Mutating a nanobody against a GIY-YIG nuclease family protein

Our target is a GIY-YIG nuclease family protein from Actinomycetes, with this sequence: MSRTVLPAGPVLTPPLLAGLALVGGRYLQAAYLRPLPWADRGHFDDLGVLTGIYLVTDISGRLRWLGQASRLDGLTGRLDGHDRDPGKRAVFSCVRVLHLDDLTPTEALDAVEGRCADLLGIRQSMKPRRWPLATNWLSLVA

Our starting binder is a nanobody of 113 residues: QVQLQESGGGLVQAGGSLRLSCAASGNISDLLLMGWYRQAPGKEREFVAAILDDDLTSYADSVKGRFTISRDNAKNTVYLQMNSLKPEDTAVYYCASIVKQYWGQGTQVTVSS

Residues are numbered sequentially along each chain, not by an antibody scheme. Every structure and every change in binding here comes from computation, and none from an experiment.

The site joins two stretches of the target. One holds L22, in a helix, and the loop residues G25 and R26, which the binder meets with L32 in CDR1 and I98, V99 and Q101 in CDR3. The other is the target's C-terminal end, where helical W137, L138 and S139 lead to the last residue, A142. Here the binder uses L33, the CDR2 residues A50, L52, L56 and S58, and framework Y37 and F47. Each trial mutates the working design, the best binder so far, and is compared with it.

Trial 1 makes two mutations in CDR2, L56E and S58G. L56 rests on target W137, and S58 against target L138 and S139. The pair is predicted to be highly advantageous, and both enter the working design. E56 forms a salt bridge with target R115, a helix residue. G58 only grazes its old neighbors, while binder F47 now reaches target S139. Charge pairing and a closer fit could both contribute, and this trial cannot separate them.

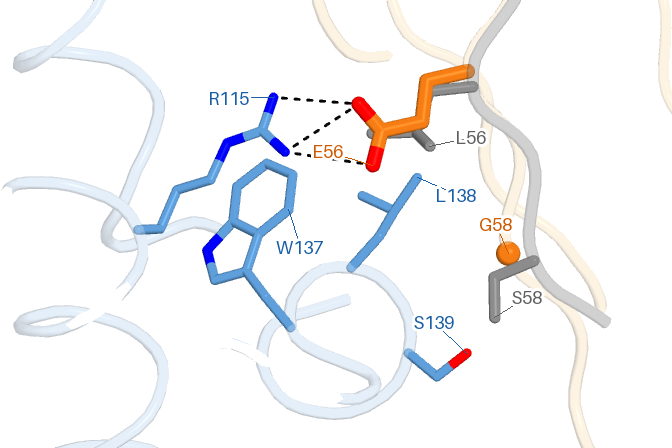
L56E and S58G beside target R115, W137, L138 and S139, with old side chains gray, new ones orange and target residues blue. Only one of the repeated predictions is pictured each time, with dashes for its possible hydrogen bonds; the description keeps to bonds found in a majority of the models.

Trial 2 combines A50E and G58H. A50 sits against target L138, and G58 lightly brushes target L138 and S139. This variant is predicted to bind much worse. It has no reliable pose, so we cannot read its contacts. A charge against leucine and a ring in place of glycine are both plausible liabilities.

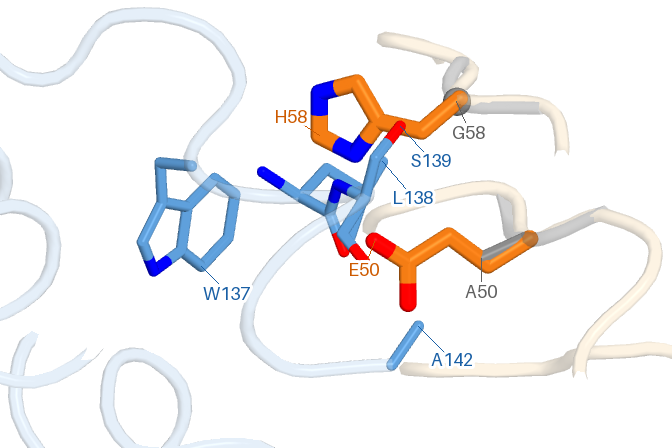
A50E and G58H, overlaid on the working design's pose, near target W137, L138, S139 and A142.

In trial 3 we have L33F and I98Y. L33 now just skims target L22, G25 and L138, while I98 lies against target G25, R26 and A142. The prediction is that they are very damaging together. The binder's placement becomes uncertain; perhaps one or both rings are too bulky to fit between the two stretches of the site.

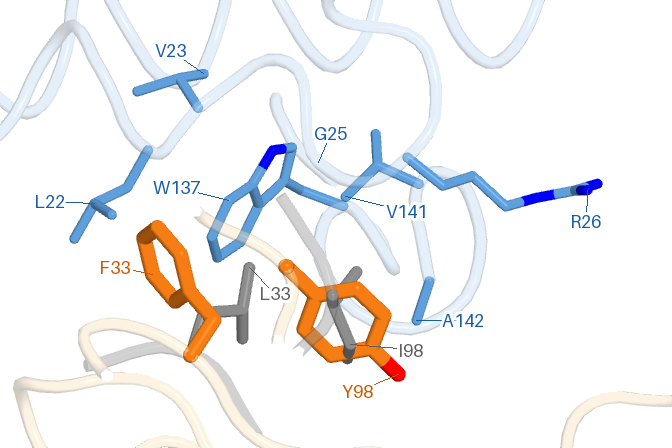
L33F and I98Y, overlaid on the working design's pose, among target L22, G25, R26, W137 and A142.

Trial 4 is G58E alone, at the glycine that grazes target L138 and S139. Predicted binding is far worse. E58 does press against both residues, but binder F47 loses target S139. A side chain here may act as a spacer that holds the neighboring framework away, so added contact need not help.

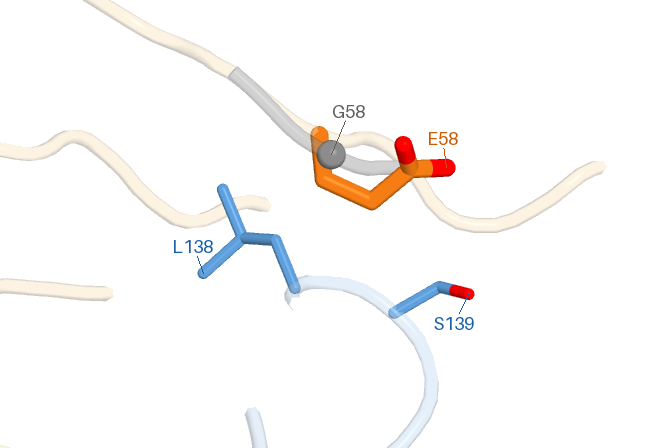
G58E next to target L138 and S139.

Trial 5 turns to CDR3 with V99S. The valine nestles against target L22, G25 and L28. Serine is predicted to be severely damaging, and no dependable pose emerges. The likely reason is that a small polar side chain cannot replace valine's nonpolar surface against two leucines.

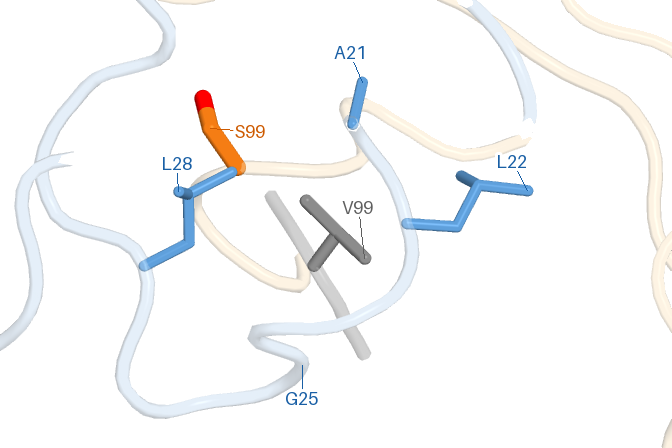
V99S with target A21, L22, G25 and L28.

Trial 6 pairs I28E with G58S. Binder I28, in CDR1, has no lasting contact with the target, and G58 is at the edge of target L138 and S139. The result is predicted to bind much worse. E28 also stays clear of the target, while the restored serine leans on L138 and S139 again. That fits a preference for glycine at 58, although an indirect effect of I28E remains possible.

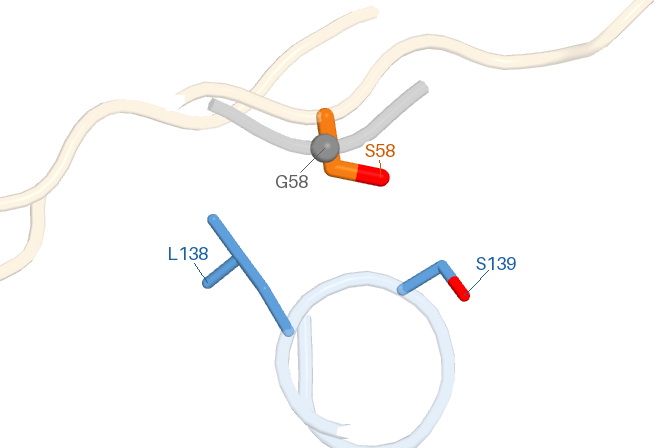
G58S next to target L138 and S139.

Trial 7 makes E56F, replacing the salt-bridge partner of target R115. It is predicted to be strongly damaging, and the complex cannot be modelled with confidence. Phenylalanine might seem a good neighbor for target W137, but it has no negative charge to offer the arginine, which probably matters more.

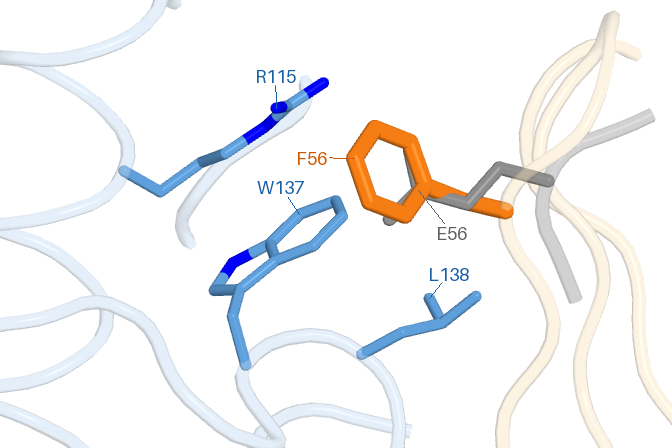
E56F near target R115, W137 and L138.

Trial 8 brings E56L and K100R. E56 pairs with target R115, whereas K100, in CDR3, touches nothing consistently. This variant is predicted to bind worse. L56 returns to target W137 without a salt bridge, and R100 finds no steady partner. The lost charge pair is the likelier cause, though the two mutations are not tested apart.

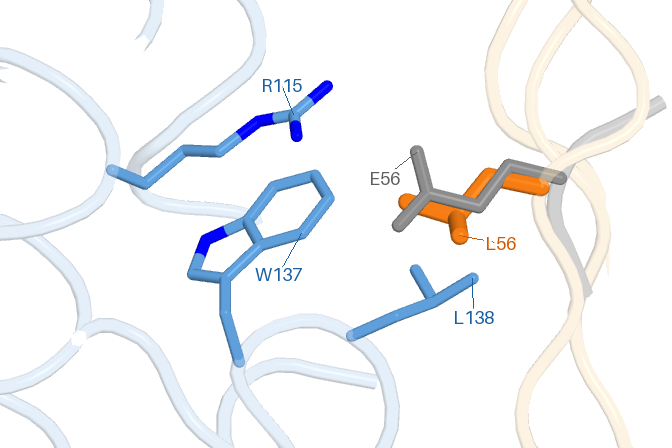
E56L near target R115, W137 and L138.

Trial 9 tries L33W and Y59I. L33 lightly meets target L22, G25 and L138, and Y59, in CDR2, makes a backbone hydrogen bond to target S139. The combination is predicted to be very damaging. W33 spreads over target L22, V23, G25, W137 and V141, and binder L52 gains target L138. However, I59 has no steady contact, binder I98 loses target G25, and binder V99 loses target L22. The large ring may win its contacts by displacing CDR3, but Y59I could share the blame.

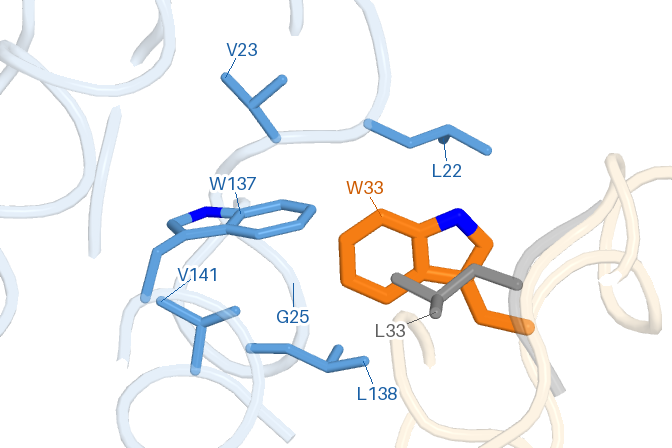
L33W among target L22, V23, G25, W137, L138 and V141.

In trial 10 the mutations are Y59N and I98P. Y59 has its backbone bond to target S139, and I98 covers target G25, R26 and A142. Binding is predicted to be far worse, with no trustworthy pose to inspect. Proline removes a backbone NH and restricts the chain, which could distort CDR3, but we cannot assign the loss to it alone.

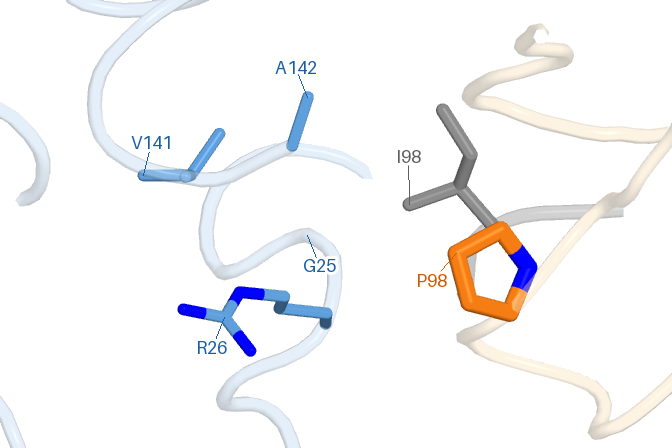
I98P, overlaid on the working design's pose, near target G25, R26, V141 and A142.

Trial 11 is L32F, in CDR1, where the leucine rests on target L22. The change is predicted to be highly damaging and leaves the pose unresolved. Both side chains are hydrophobic, so size or shape is the probable issue: a rigid, flat ring may not fit where a branched chain does.

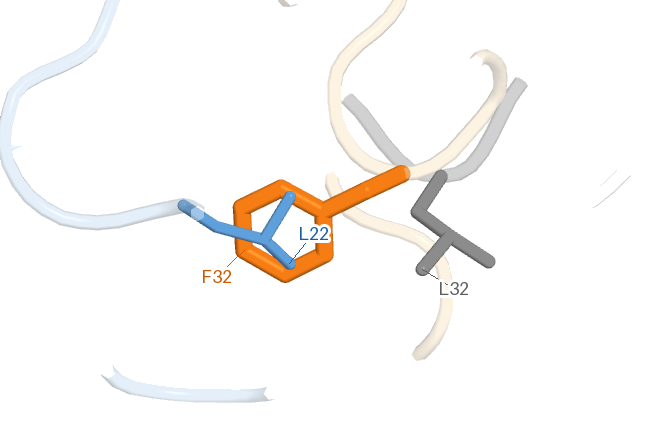
L32F, overlaid on the working design's pose, beside target L22.

Trial 12 combines Y59T and I98R, at the residue bonded to target S139 and the one lying on target G25, R26 and A142. The variant is predicted to bind much worse, and its placement is unreliable. An arginine near target R26 could be repelled, while removing the tyrosine might unsettle the backbone at 59. Both explanations are conjecture.

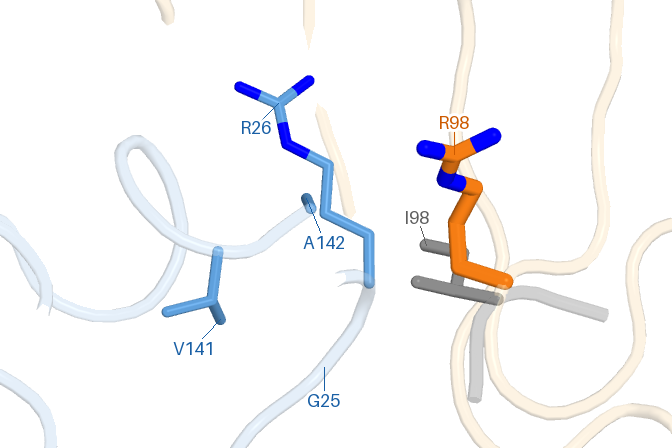
I98R near target G25, R26, V141 and A142.

Trial 13 makes E56Q and V99A. E56 holds the salt bridge to target R115, and V99 contacts target L22, G25 and L28. Modest as they look, together they are predicted to be severely damaging. No convincing pose results. Glutamine keeps the shape but drops the charge, and alanine offers less nonpolar surface, so either may matter.

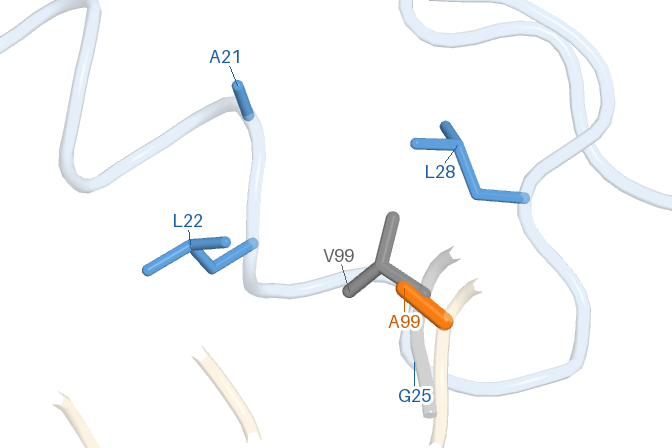
V99A with target A21, L22, G25 and L28.

Trial 14 is L52K, in CDR2, where the leucine lies on target W137. It is predicted to be advantageous and joins the working design. K52 keeps the W137 contact, presumably through its long hydrocarbon stem. Binder L33 now settles against target W137 and L138, and binder E56 adds W137 too. The lysine also puts a positive charge near target R115, which would normally be unfavorable. The closer packing may outweigh this, and nearby E56 may soften the repulsion.

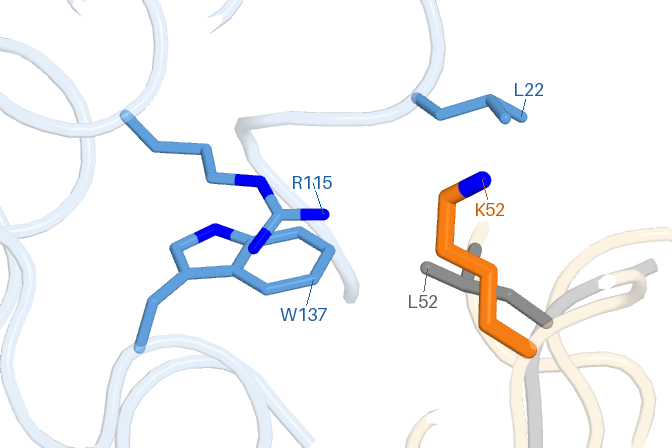
L52K with target L22, R115 and W137.

Trial 15 pairs L33M with V99Y. At this point L33 sits against target W137 and L138, and V99 against target L22 and G25. Predicted binding is much worse. M33 touches target L22 and W137 but gives up L138, and Y99 touches target L22 and L28 but gives up G25. The longer side chains seem to fit less snugly, though their effects cannot be separated.

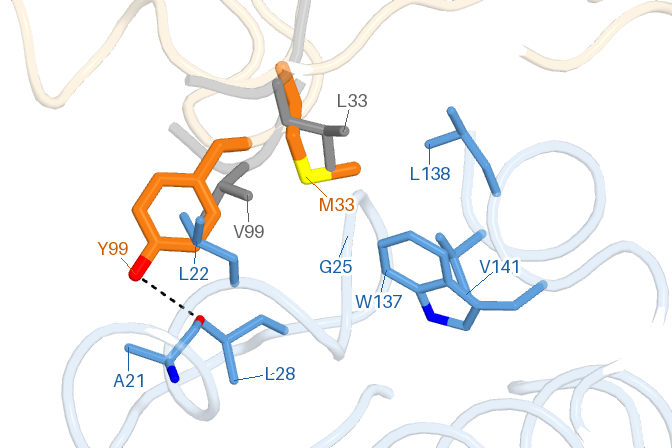
L33M and V99Y among target L22, G25, L28, W137 and L138.

Trial 16 introduces L33P and A50G. Both original residues contact target L138, and L33 also meets target W137. The pair is predicted to be very damaging. The binder adopts a different pose, with P33 on target L138 and A142, and G50 without a stable contact. Trimming both side chains may remove the surface that seats the binder on this helix.

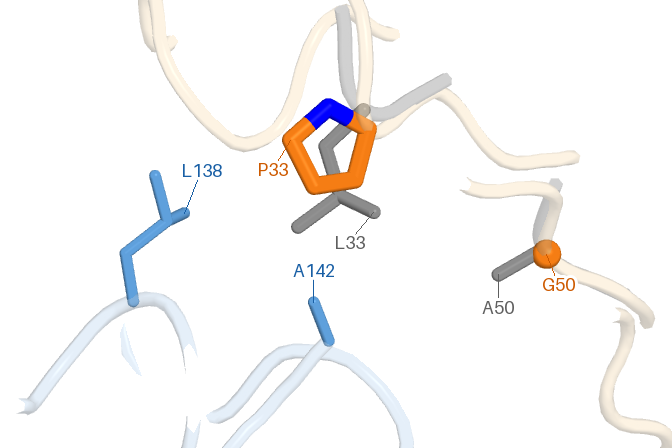
L33P and A50G near target L138 and A142, with the earlier binder overlaid on the variant's pose.

Trial 17 makes E56Y and G58Y. E56 pairs with target R115 and touches target W137, while G58 grazes target L138 and S139. This variant is predicted to bind far worse and has no credible pose. It gives up the negative charge at 56 and fills the space at 58, either of which could be costly.

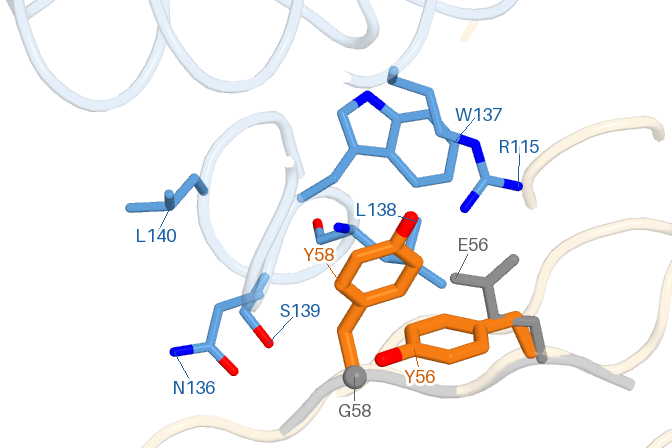
E56Y and G58Y, overlaid on the working design's pose, near target R115, W137, L138 and S139.

Trial 18 takes G58Y by itself, again at the glycine beside target L138 and S139. It is predicted to be strongly damaging, with an uncertain pose. So tyrosine here is enough to cause a large loss even with E56 retained, probably because it crowds the target helix.

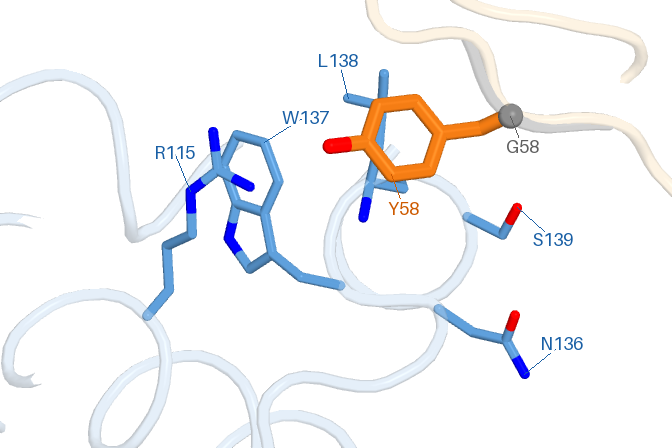
G58Y, overlaid on the working design's pose, near target R115, W137, L138 and S139.

The best design overall is the one from trial 14, carrying L52K, L56E and S58G. It is predicted to bind far better than the start, and its interface is modelled with confidence.

Its sequence is: QVQLQESGGGLVQAGGSLRLSCAASGNISDLLLMGWYRQAPGKEREFVAAIKDDDETGYADSVKGRFTISRDNAKNTVYLQMNSLKPEDTAVYYCASIVKQYWGQGTQVTVSS

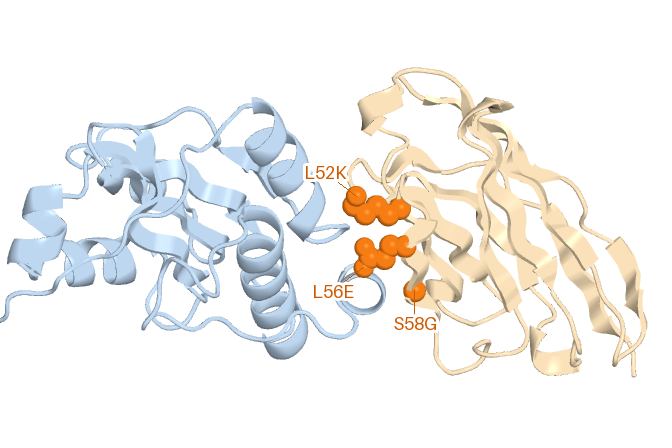
The whole final complex, with the target pale blue, the binder pale orange and the side chains that differ from the start as orange spheres.

What does this target want from a binder? In CDR2, the predictions favor a negatively charged E56 facing target R115, lysine over leucine at 52 against target W137, and glycine at 58, which appears to let binder F47 reach target S139. Around these, they favor keeping compact nonpolar side chains: L32 on target L22, L33 on target W137 and L138, A50 on target L138, I98 on target G25, R26 and A142, and V99 on target L22 and G25. Binder Y59 keeps its backbone bond to target S139, and binder Y37 and F47 cover target A142. The case for 33, 50, 59 and 98 is less direct, since they change only alongside other positions.

The predictions argue against losing the charge at 56, adding a side chain at 58, putting serine at 99, or placing aromatic rings where the smaller nonpolar residues already fit. On this surface, a bulkier residue that gains contacts for itself may well cost its neighbors theirs.